# A nanobody against a Bacteroidota DUF1330 protein

The target is a DUF1330 domain-containing protein from Bacteroidota.

Target sequence: MVTITQFVYVKPGKEEIFQQFESLVLPLIPQYNGKLLLRLRTGPEQLIEGDLEAPYEVHLVSFESEADLAAYMADQTREQNLYLKEESILKVMTVRQP

Starting nanobody, numbered sequentially along the chain: QVQLQESGGGLEQAGDSLRLSCAASGLTFSDYDMGWFRQAPGKEREFVAYINSDGSSAYYTNSVKGRFTISRDNAKNTVYLQMNSLKPEDTAVYYCARFWFSTTITETNGDIYWGQGTQVTVSS

Predicted structure:
Amino acid sequence: MVTITQFVYVKPGKEEIFQQFESLVLPLIPQYNGKLLLRLRTGPEQLIEGDLEAPYEVHLVSFESEADLAAYMADQTREQNLYLKEESILKVMTVRQP
Amino acid sequence: QVQLQESGGGLEQAGDSLRLSCAASGLTFSDYDMGWFRQAPGKEREFVAYINSDGSSAYYTNSVKGRFTISRDNAKNTVYLQMNSLKPEDTAVYYCARFWFSTTITETNGDIYWGQGTQVTVSS
Repeated sequence: MVTITQFVYVKPGKEEIFQQFESLVLPLIPQYNGKLLLRLRTGPEQLIEGDLEAPYEVHLVSFESEADLAAYMADQTREQNLYLKEESILKVMTVRQP
Repeated sequence: QVQLQESGGGLEQAGDSLRLSCAASGLTFSDYDMGWFRQAPGKEREFVAYINSDGSSAYYTNSVKGRFTISRDNAKNTVYLQMNSLKPEDTAVYYCARFWFSTTITETNGDIYWGQGTQVTVSS
């Protein structure tokens, strides 16, 4: 089992494009033996302390294996819609659980 | 800039062996999981093999299990694919891939980074 936490930063003004991307690709996760365990919206008002800016969303996702995750990342529908991600996502900070 | 450069492709006969290499630069290589994908003409890119950042776990698509071995040398920033008992169905462009996660906090664009690819052709 592989579990990933993602801190997603969205370009100012591109939040609807980001949501469009997510609506197309997150439903694919179960096809690759994955689960979206948590999806949180955050923002500057939720940042209590620390040197990092608050992300726009935090995702906790699991897959049964690294191969399943790799296959999801290479999914053709996801690849065809990567332009929405590139237009909307500023950066992602990622941690994989050991 | 991240750069992945595959090498070692070529023309082989069925039953032969071939070793692909992928040299990586522009990143902290030991922070990233790596993989190999392939794309046959007219087909979608498909997963072949995956190795985690410290090399302790590897995963393979069913059609290559027992024939292909992925490995990595973090001191040389290189990932390998040893391909034994080649079959004509293994004919494809093989792509090295860097994944965007490790056991440390990693800043990425949230997607796989692909190499240029190296052609492997297997004749019967």

Every structure and outcome here reflects how a computational model sees the interface, and none is a laboratory measurement.

## The binder's CDR loops

Round 1 makes Y50I in the binder's CDR2, and predicted binding is on par with that of the baseline, the best design so far. That is still the starting nanobody, which the model cannot place reliably on the target. The isoleucine only grazes the target's helical E66, A67 and A70, and it is not kept.

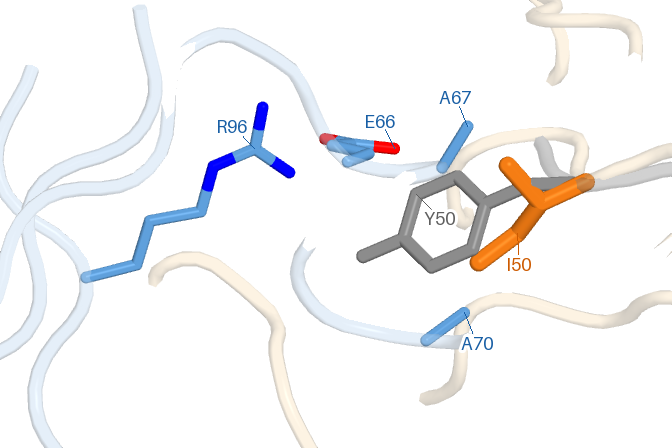
Y50I near target E66, A67, A70 and R96, with the old side chain in gray, the new one in orange and target residues in blue. Here and below, any dashes link polar atoms that lie close in one sampled model; only those that persist from model to model count as bonds in the text.

Round 2 makes T104E in CDR3, and modeling suggests that affinity stays about the same. The added negative charge leaves the pose undefined, so the baseline stands.

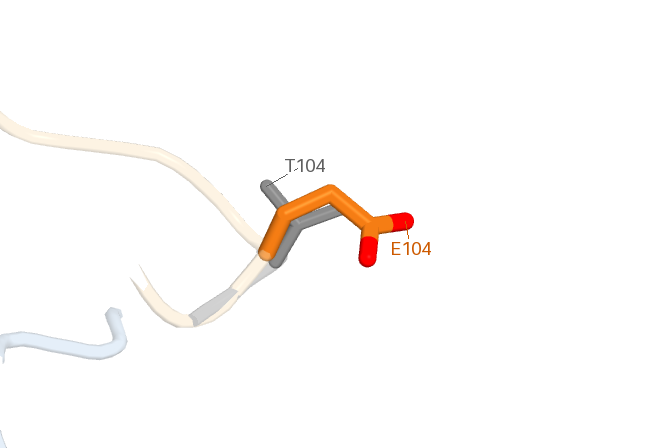
T104E, with no target residue close enough to draw.

With D33W in CDR1 and S102Y and T106N in CDR3, round 3 is expected to give an inferior binder. Despite the added aromatic surface, no reliable pose emerges, and there are no contacts to explain the decline.

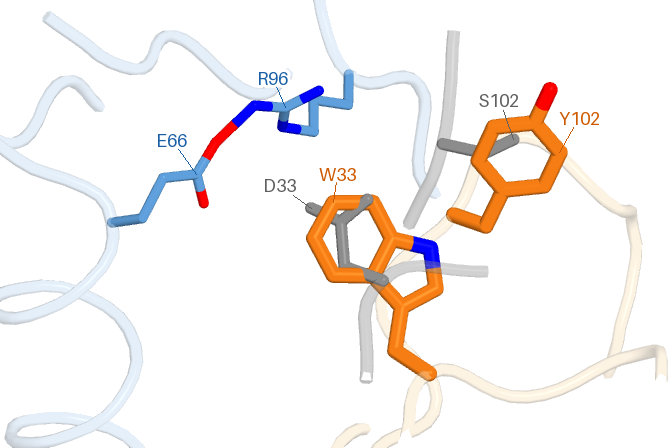
S102Y and D33W with target E66 and R96.

In round 4, predicted binding after N109Q in CDR3 roughly matches the baseline. The same amide on a longer side chain leaves the nanobody unplaced, and we keep the asparagine.

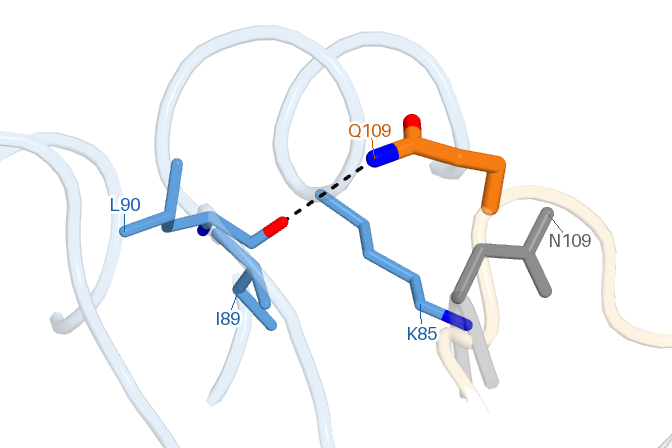
N109Q with target K85, I89 and L90.

Round 5 makes Y59F in CDR2, and the modeled affinity holds. With the pose uncertain either way, this says little about the value of the tyrosine hydroxyl, and Y59 stays.

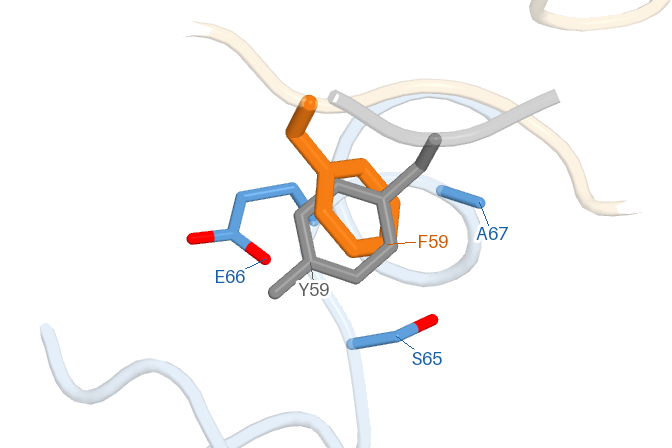
Y59F with target S65, E66 and A67.

Round 6 installs D33E, Y50L and D111Y, one in each CDR, and the binder is predicted to be weaker. It lengthens one acid, removes another and moves a tyrosine's worth of bulk from CDR2 to CDR3. Without a settled pose, we cannot separate these effects.

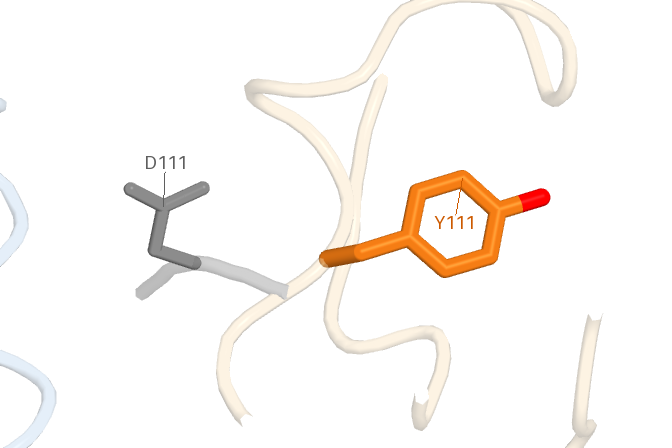
D111Y, with the old binder laid onto the new pose and no target residue close enough to draw.

In round 7, computed binding after Y50S, S53D and N109I falls below the baseline. CDR2 becomes more polar and CDR3 more hydrophobic, but there is still no dependable interface to explain the result.

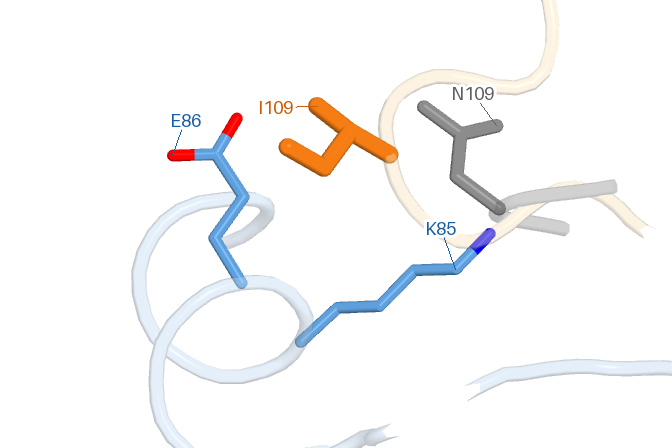
N109I with target K85 and E86.

Round 8 combines F99W, W100T and D111V in CDR3, and modeling suggests a loss of affinity. Rearranging the loop's aromatic bulk and removing a charge again gives no credible pose. The starting sequence remains the baseline.

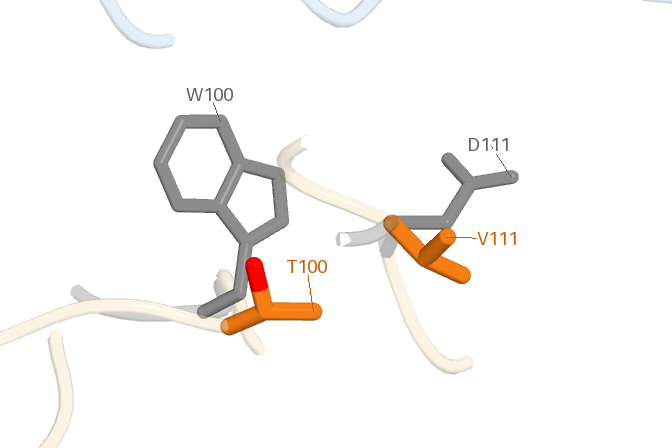
W100T and D111V, with the old binder laid onto the new pose and no target residue close enough to draw.

## CDR2 and the body of CDR3

With N52L, T104E and I105L installed in round 9, the nanobody is expected to be a far better binder. It now has a defined pose. Binder L105 lies against target F7, M93, T94 and V95, a largely hydrophobic patch of strand residues well suited to leucine. Binder L52 rests on the target's E66, while E104 only brushes target T94 and V95.

T104E did little alone, which points toward the leucines, although this round cannot divide the credit. All three substitutions enter the new baseline.

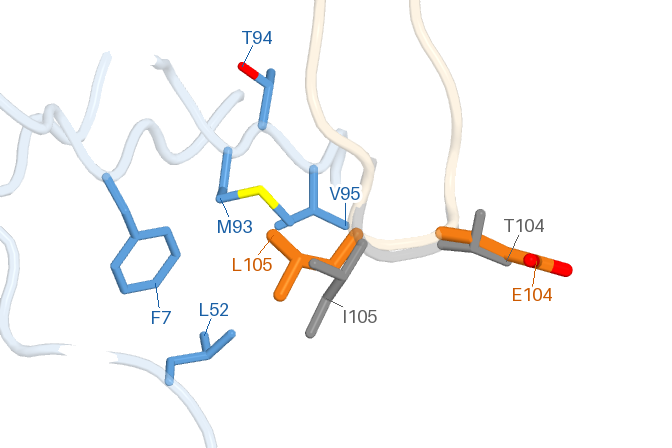
I105L and T104E with target F7, L52, M93, T94 and V95.

In round 10, predicted binding after Y59T, L105G and I112A is far worse, and the pose dissolves. In the baseline, binder Y59 sits on target S65 and A67 and hydrogen-bonds to E66. Binder L105 covers the strand patch, and I112 lies on the target's helical M73 and A74. Shrinking all three probably strips too much packing from separate parts of the interface.

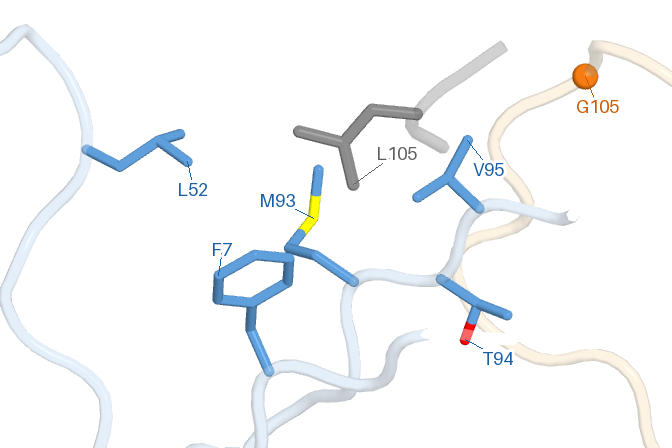
L105G, with the variant laid onto the earlier design's pose, beside target F7, L52, M93, T94 and V95.

Round 11 makes E107Y, and modeling suggests that the binder loses affinity. The glutamate lies along target K91 and M93, whereas the tyrosine keeps only K91. A long, flexible acid may simply fit better beside the lysine and methionine than a rigid ring does.

The change also spreads: binder F37, Y50 and Y59 lose their packing on target A71, A67 and S65, respectively. A new salt bridge from binder D33 to target R96, and packing of W100 on target M73, do not compensate. E107 stays.

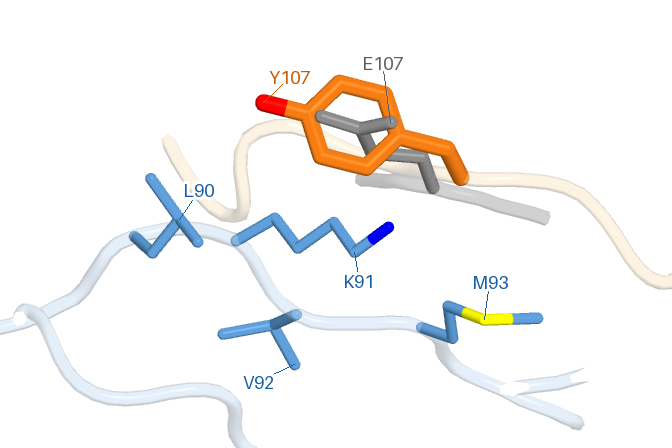
E107Y with target L90, K91, V92 and M93.

With T103Q installed in round 12, we get a predicted inferior binder. Both side chains make only glancing contact with target V95, R96 and P98, and the salt bridge from binder D33 to R96 appears again. The contacts do not explain the loss, and the threonine is retained.

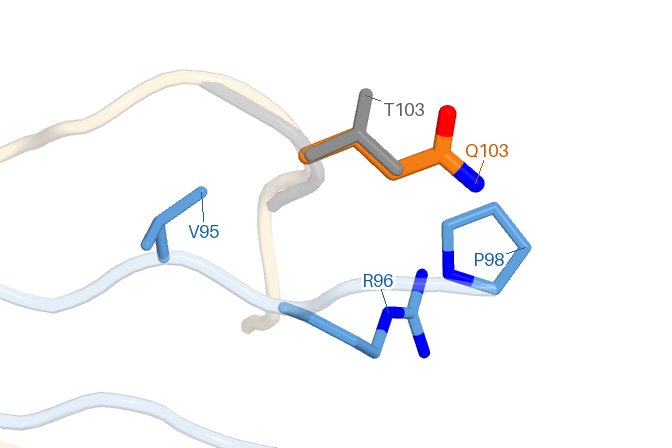
T103Q with target V95, R96 and P98.

In round 13, computed binding after F99L is worse than the baseline's. The binder's phenylalanine sits firmly on target A70, which leucine scarcely reaches. Binder F47 picks up A70, but F37, Y50 and L52 lose their packing on target A71, A67 and E66, respectively. Alanines leave a low, flat helix surface, and the phenyl ring seems the right size to seat the nanobody there, so it stays.

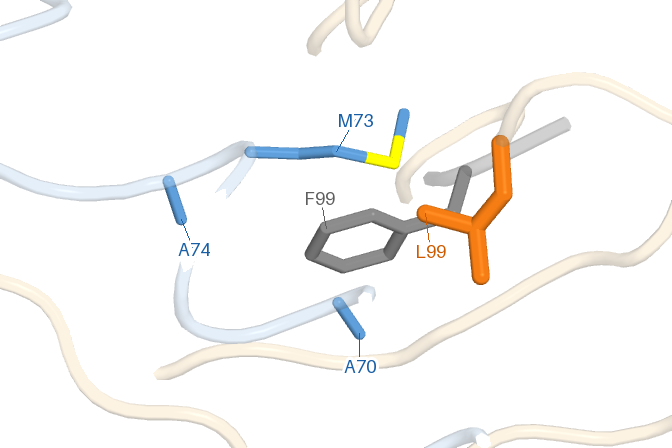
F99L with target A70, M73 and A74.

Round 14 combines E104D, L105M and G110T, and the modeled affinity drops. The shorter D104 has no consistent target contact. M105 keeps target M93 and reaches the target's own L52, but gives up F7, T94 and V95. T110 retains glycine's faint contact with target K85 and loses the one with M73.

As in round 11, binder F37, Y50 and Y59 lose packing while D33 pairs with target R96. Poorer coverage of the strand patch is a plausible cause, though it is not isolated here. The baseline is unchanged.

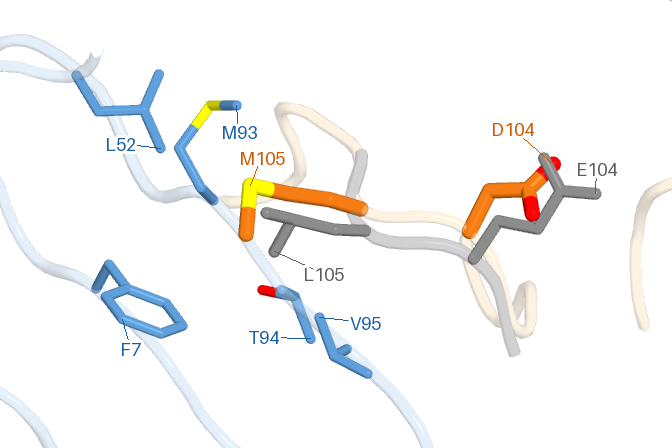
L105M and E104D with target F7, L52, M93, T94 and V95.

## CDR3 along the strands and helices

With N109D installed in round 15, the nanobody is expected to be a superior binder. Asparagine and aspartate both just skim the target's K85, so no new contact accounts for the gain. The likely reason is electrostatic, since a negative charge now sits near the lysine with almost no change in shape. D109 joins the baseline.

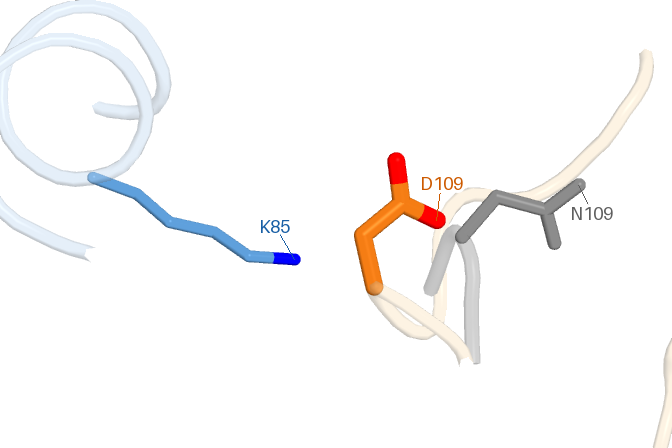
N109D with target K85.

In round 16, predicted binding after F99Y, F101P and E107N is far below the baseline, and the model can no longer place the nanobody. Binder F99 had covered target A70, F101 had covered L69 and M73, and E107 had lain on K91 and M93. The variant adds a hydroxyl at a nonpolar contact, trades a ring for a backbone-restricting proline and replaces a long acid with a short amide. Any of these could contribute, and none is kept.

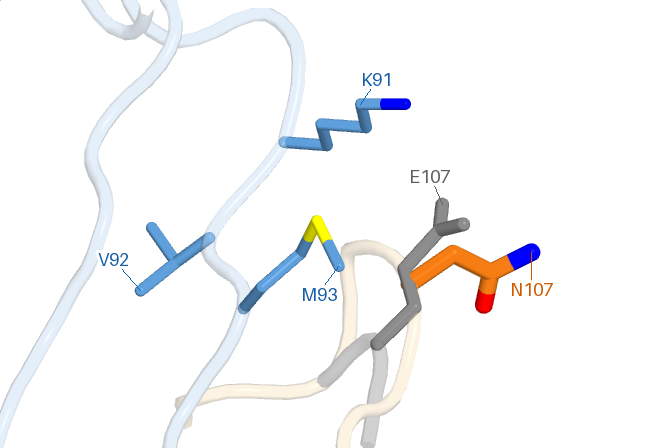
E107N with target K91, V92 and M93.

Round 17 makes the single reversion L105I, and modeling suggests a large loss of affinity. The packing on target F7, M93, T94 and V95 disappears along with any reliable pose. This isolates one substitution from round 9 and shows that the predicted interface depends on it. The two residues are isomers, so shape is the likely issue: isoleucine branches next to the backbone, while leucine carries its branch farther out, toward the patch. L105 stays.

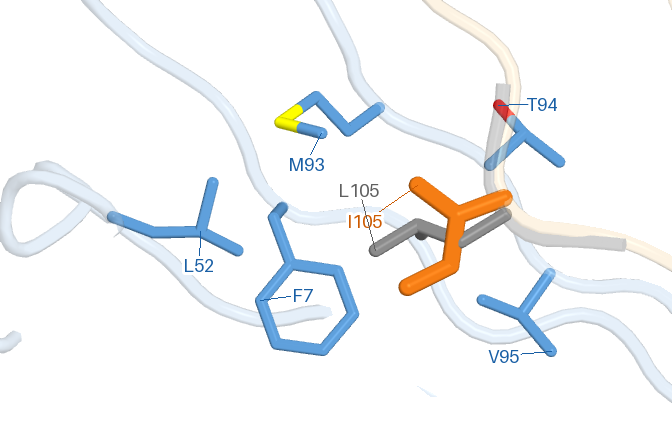
L105I with target F7, L52, M93, T94 and V95.

With I112P installed in round 18, the binder is predicted to be far superior. Proline lies on target M73 and A74 just as isoleucine does, and the differences appear around it. Binder D109 gains a hydrogen bond involving backbone with target Q6, and D111 gains a salt bridge to target R78. Binder L105 gives up target T94, and W114 loses its hydrogen bond to target E79.

Proline probably holds this end of CDR3 in a shape that presents both aspartates well, while still supplying a nonpolar contact. This becomes the baseline.

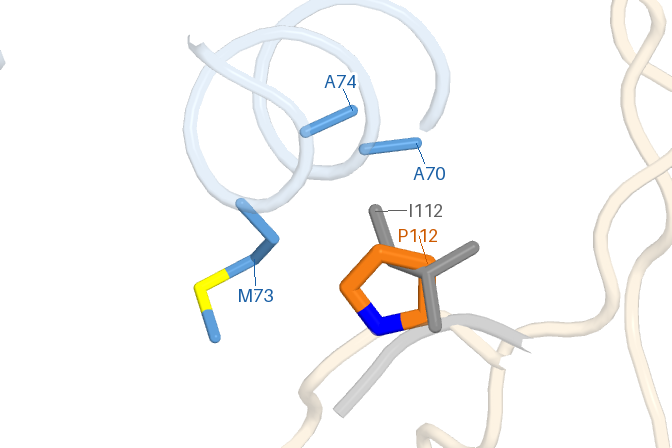
I112P with target A70, M73 and A74.

In round 19, computed binding after T103Y, L105V and E107D is far worse. Y103 loses threonine's packing on target P98 and only grazes V95 and R96. V105 keeps target M93 but not F7 or V95, and D107 leaves K91 and M93 for a faint touch on V92. Aspartate preserves the charge, so reach seems to matter at 107.

The backbone pairing of binder S102 with target R96 and of T108 with V92 is lost, as is the bond from D109 to target Q6. Binder D33 bridges to target R96 and F99 gains A74, but neither makes up for this. The shorter side chains may be letting CDR3 slip off the strand, and the variant is dropped.

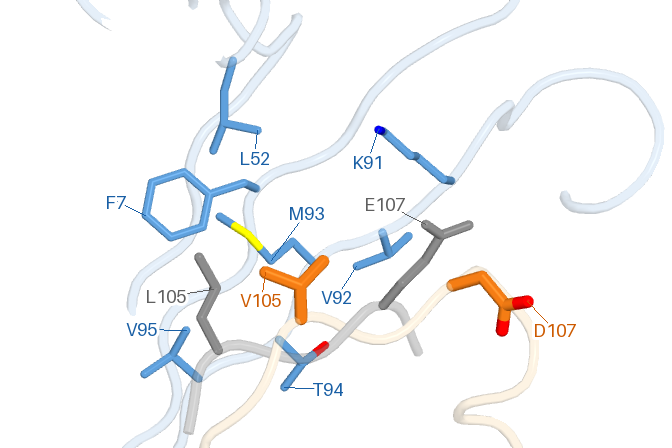
L105V and E107D with target F7, L52, K91, V92, M93, T94 and V95.

## The interface as a whole

The best design is the one from round 18, carrying N52L, T104E, I105L, N109D and I112P. It has a confidently modeled interface and is predicted to bind far better than the start.

Final sequence: QVQLQESGGGLEQAGDSLRLSCAASGLTFSDYDMGWFRQAPGKEREFVAYILSDGSSAYYTNSVKGRFTISRDNAKNTVYLQMNSLKPEDTAVYYCARFWFSTELTETDGDPYWGQGTQVTVSS

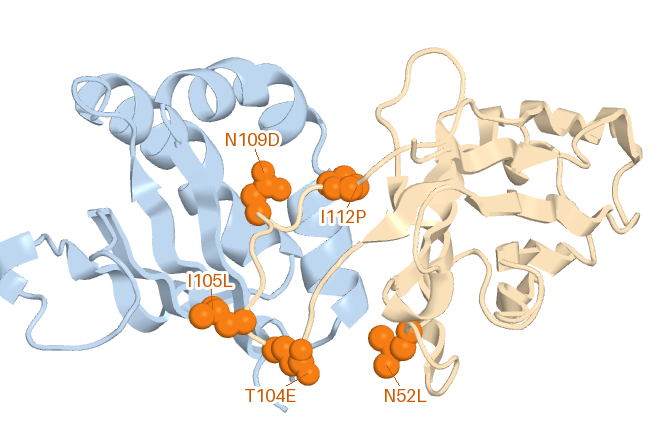
The final complex, with the target in pale blue, the binder in pale orange and the side chains that differ from the start as orange spheres.

The predictions favor a CDR3 that runs along the target's strand, with binder S102, T106 and T108 pairing backbone to backbone with target R96, T94 and V92. The clearest side-chain preference is leucine at binder 105, over target F7, M93 and V95. On either side, the model prefers threonine at 103 and glutamate at 107.

On the target's helix from E66 to A74, the predictions favor aromatic and nonpolar cover. Binder F99 and F101 supply it together with Y50, L52, Y59 and framework F37, F47 and W114, although several of these are never tested alone in a defined pose. Proline is preferred to isoleucine at 112. Beside it, acids at binder 109 and 111 suit the basic patch, both pairing with target K85 and D111 also with R78. Framework R45 adds a salt bridge to target E79.

The predictions argue against isoleucine at binder 105 above all, and against leucine at 99, glutamine at 103 and tyrosine at 107. Glycine, valine and methionine at 105 also fare poorly, though only in combinations. Nor is an extra salt bridge a sign of progress in itself: the one from binder D33 to target R96 turns up only in variants predicted to bind less well.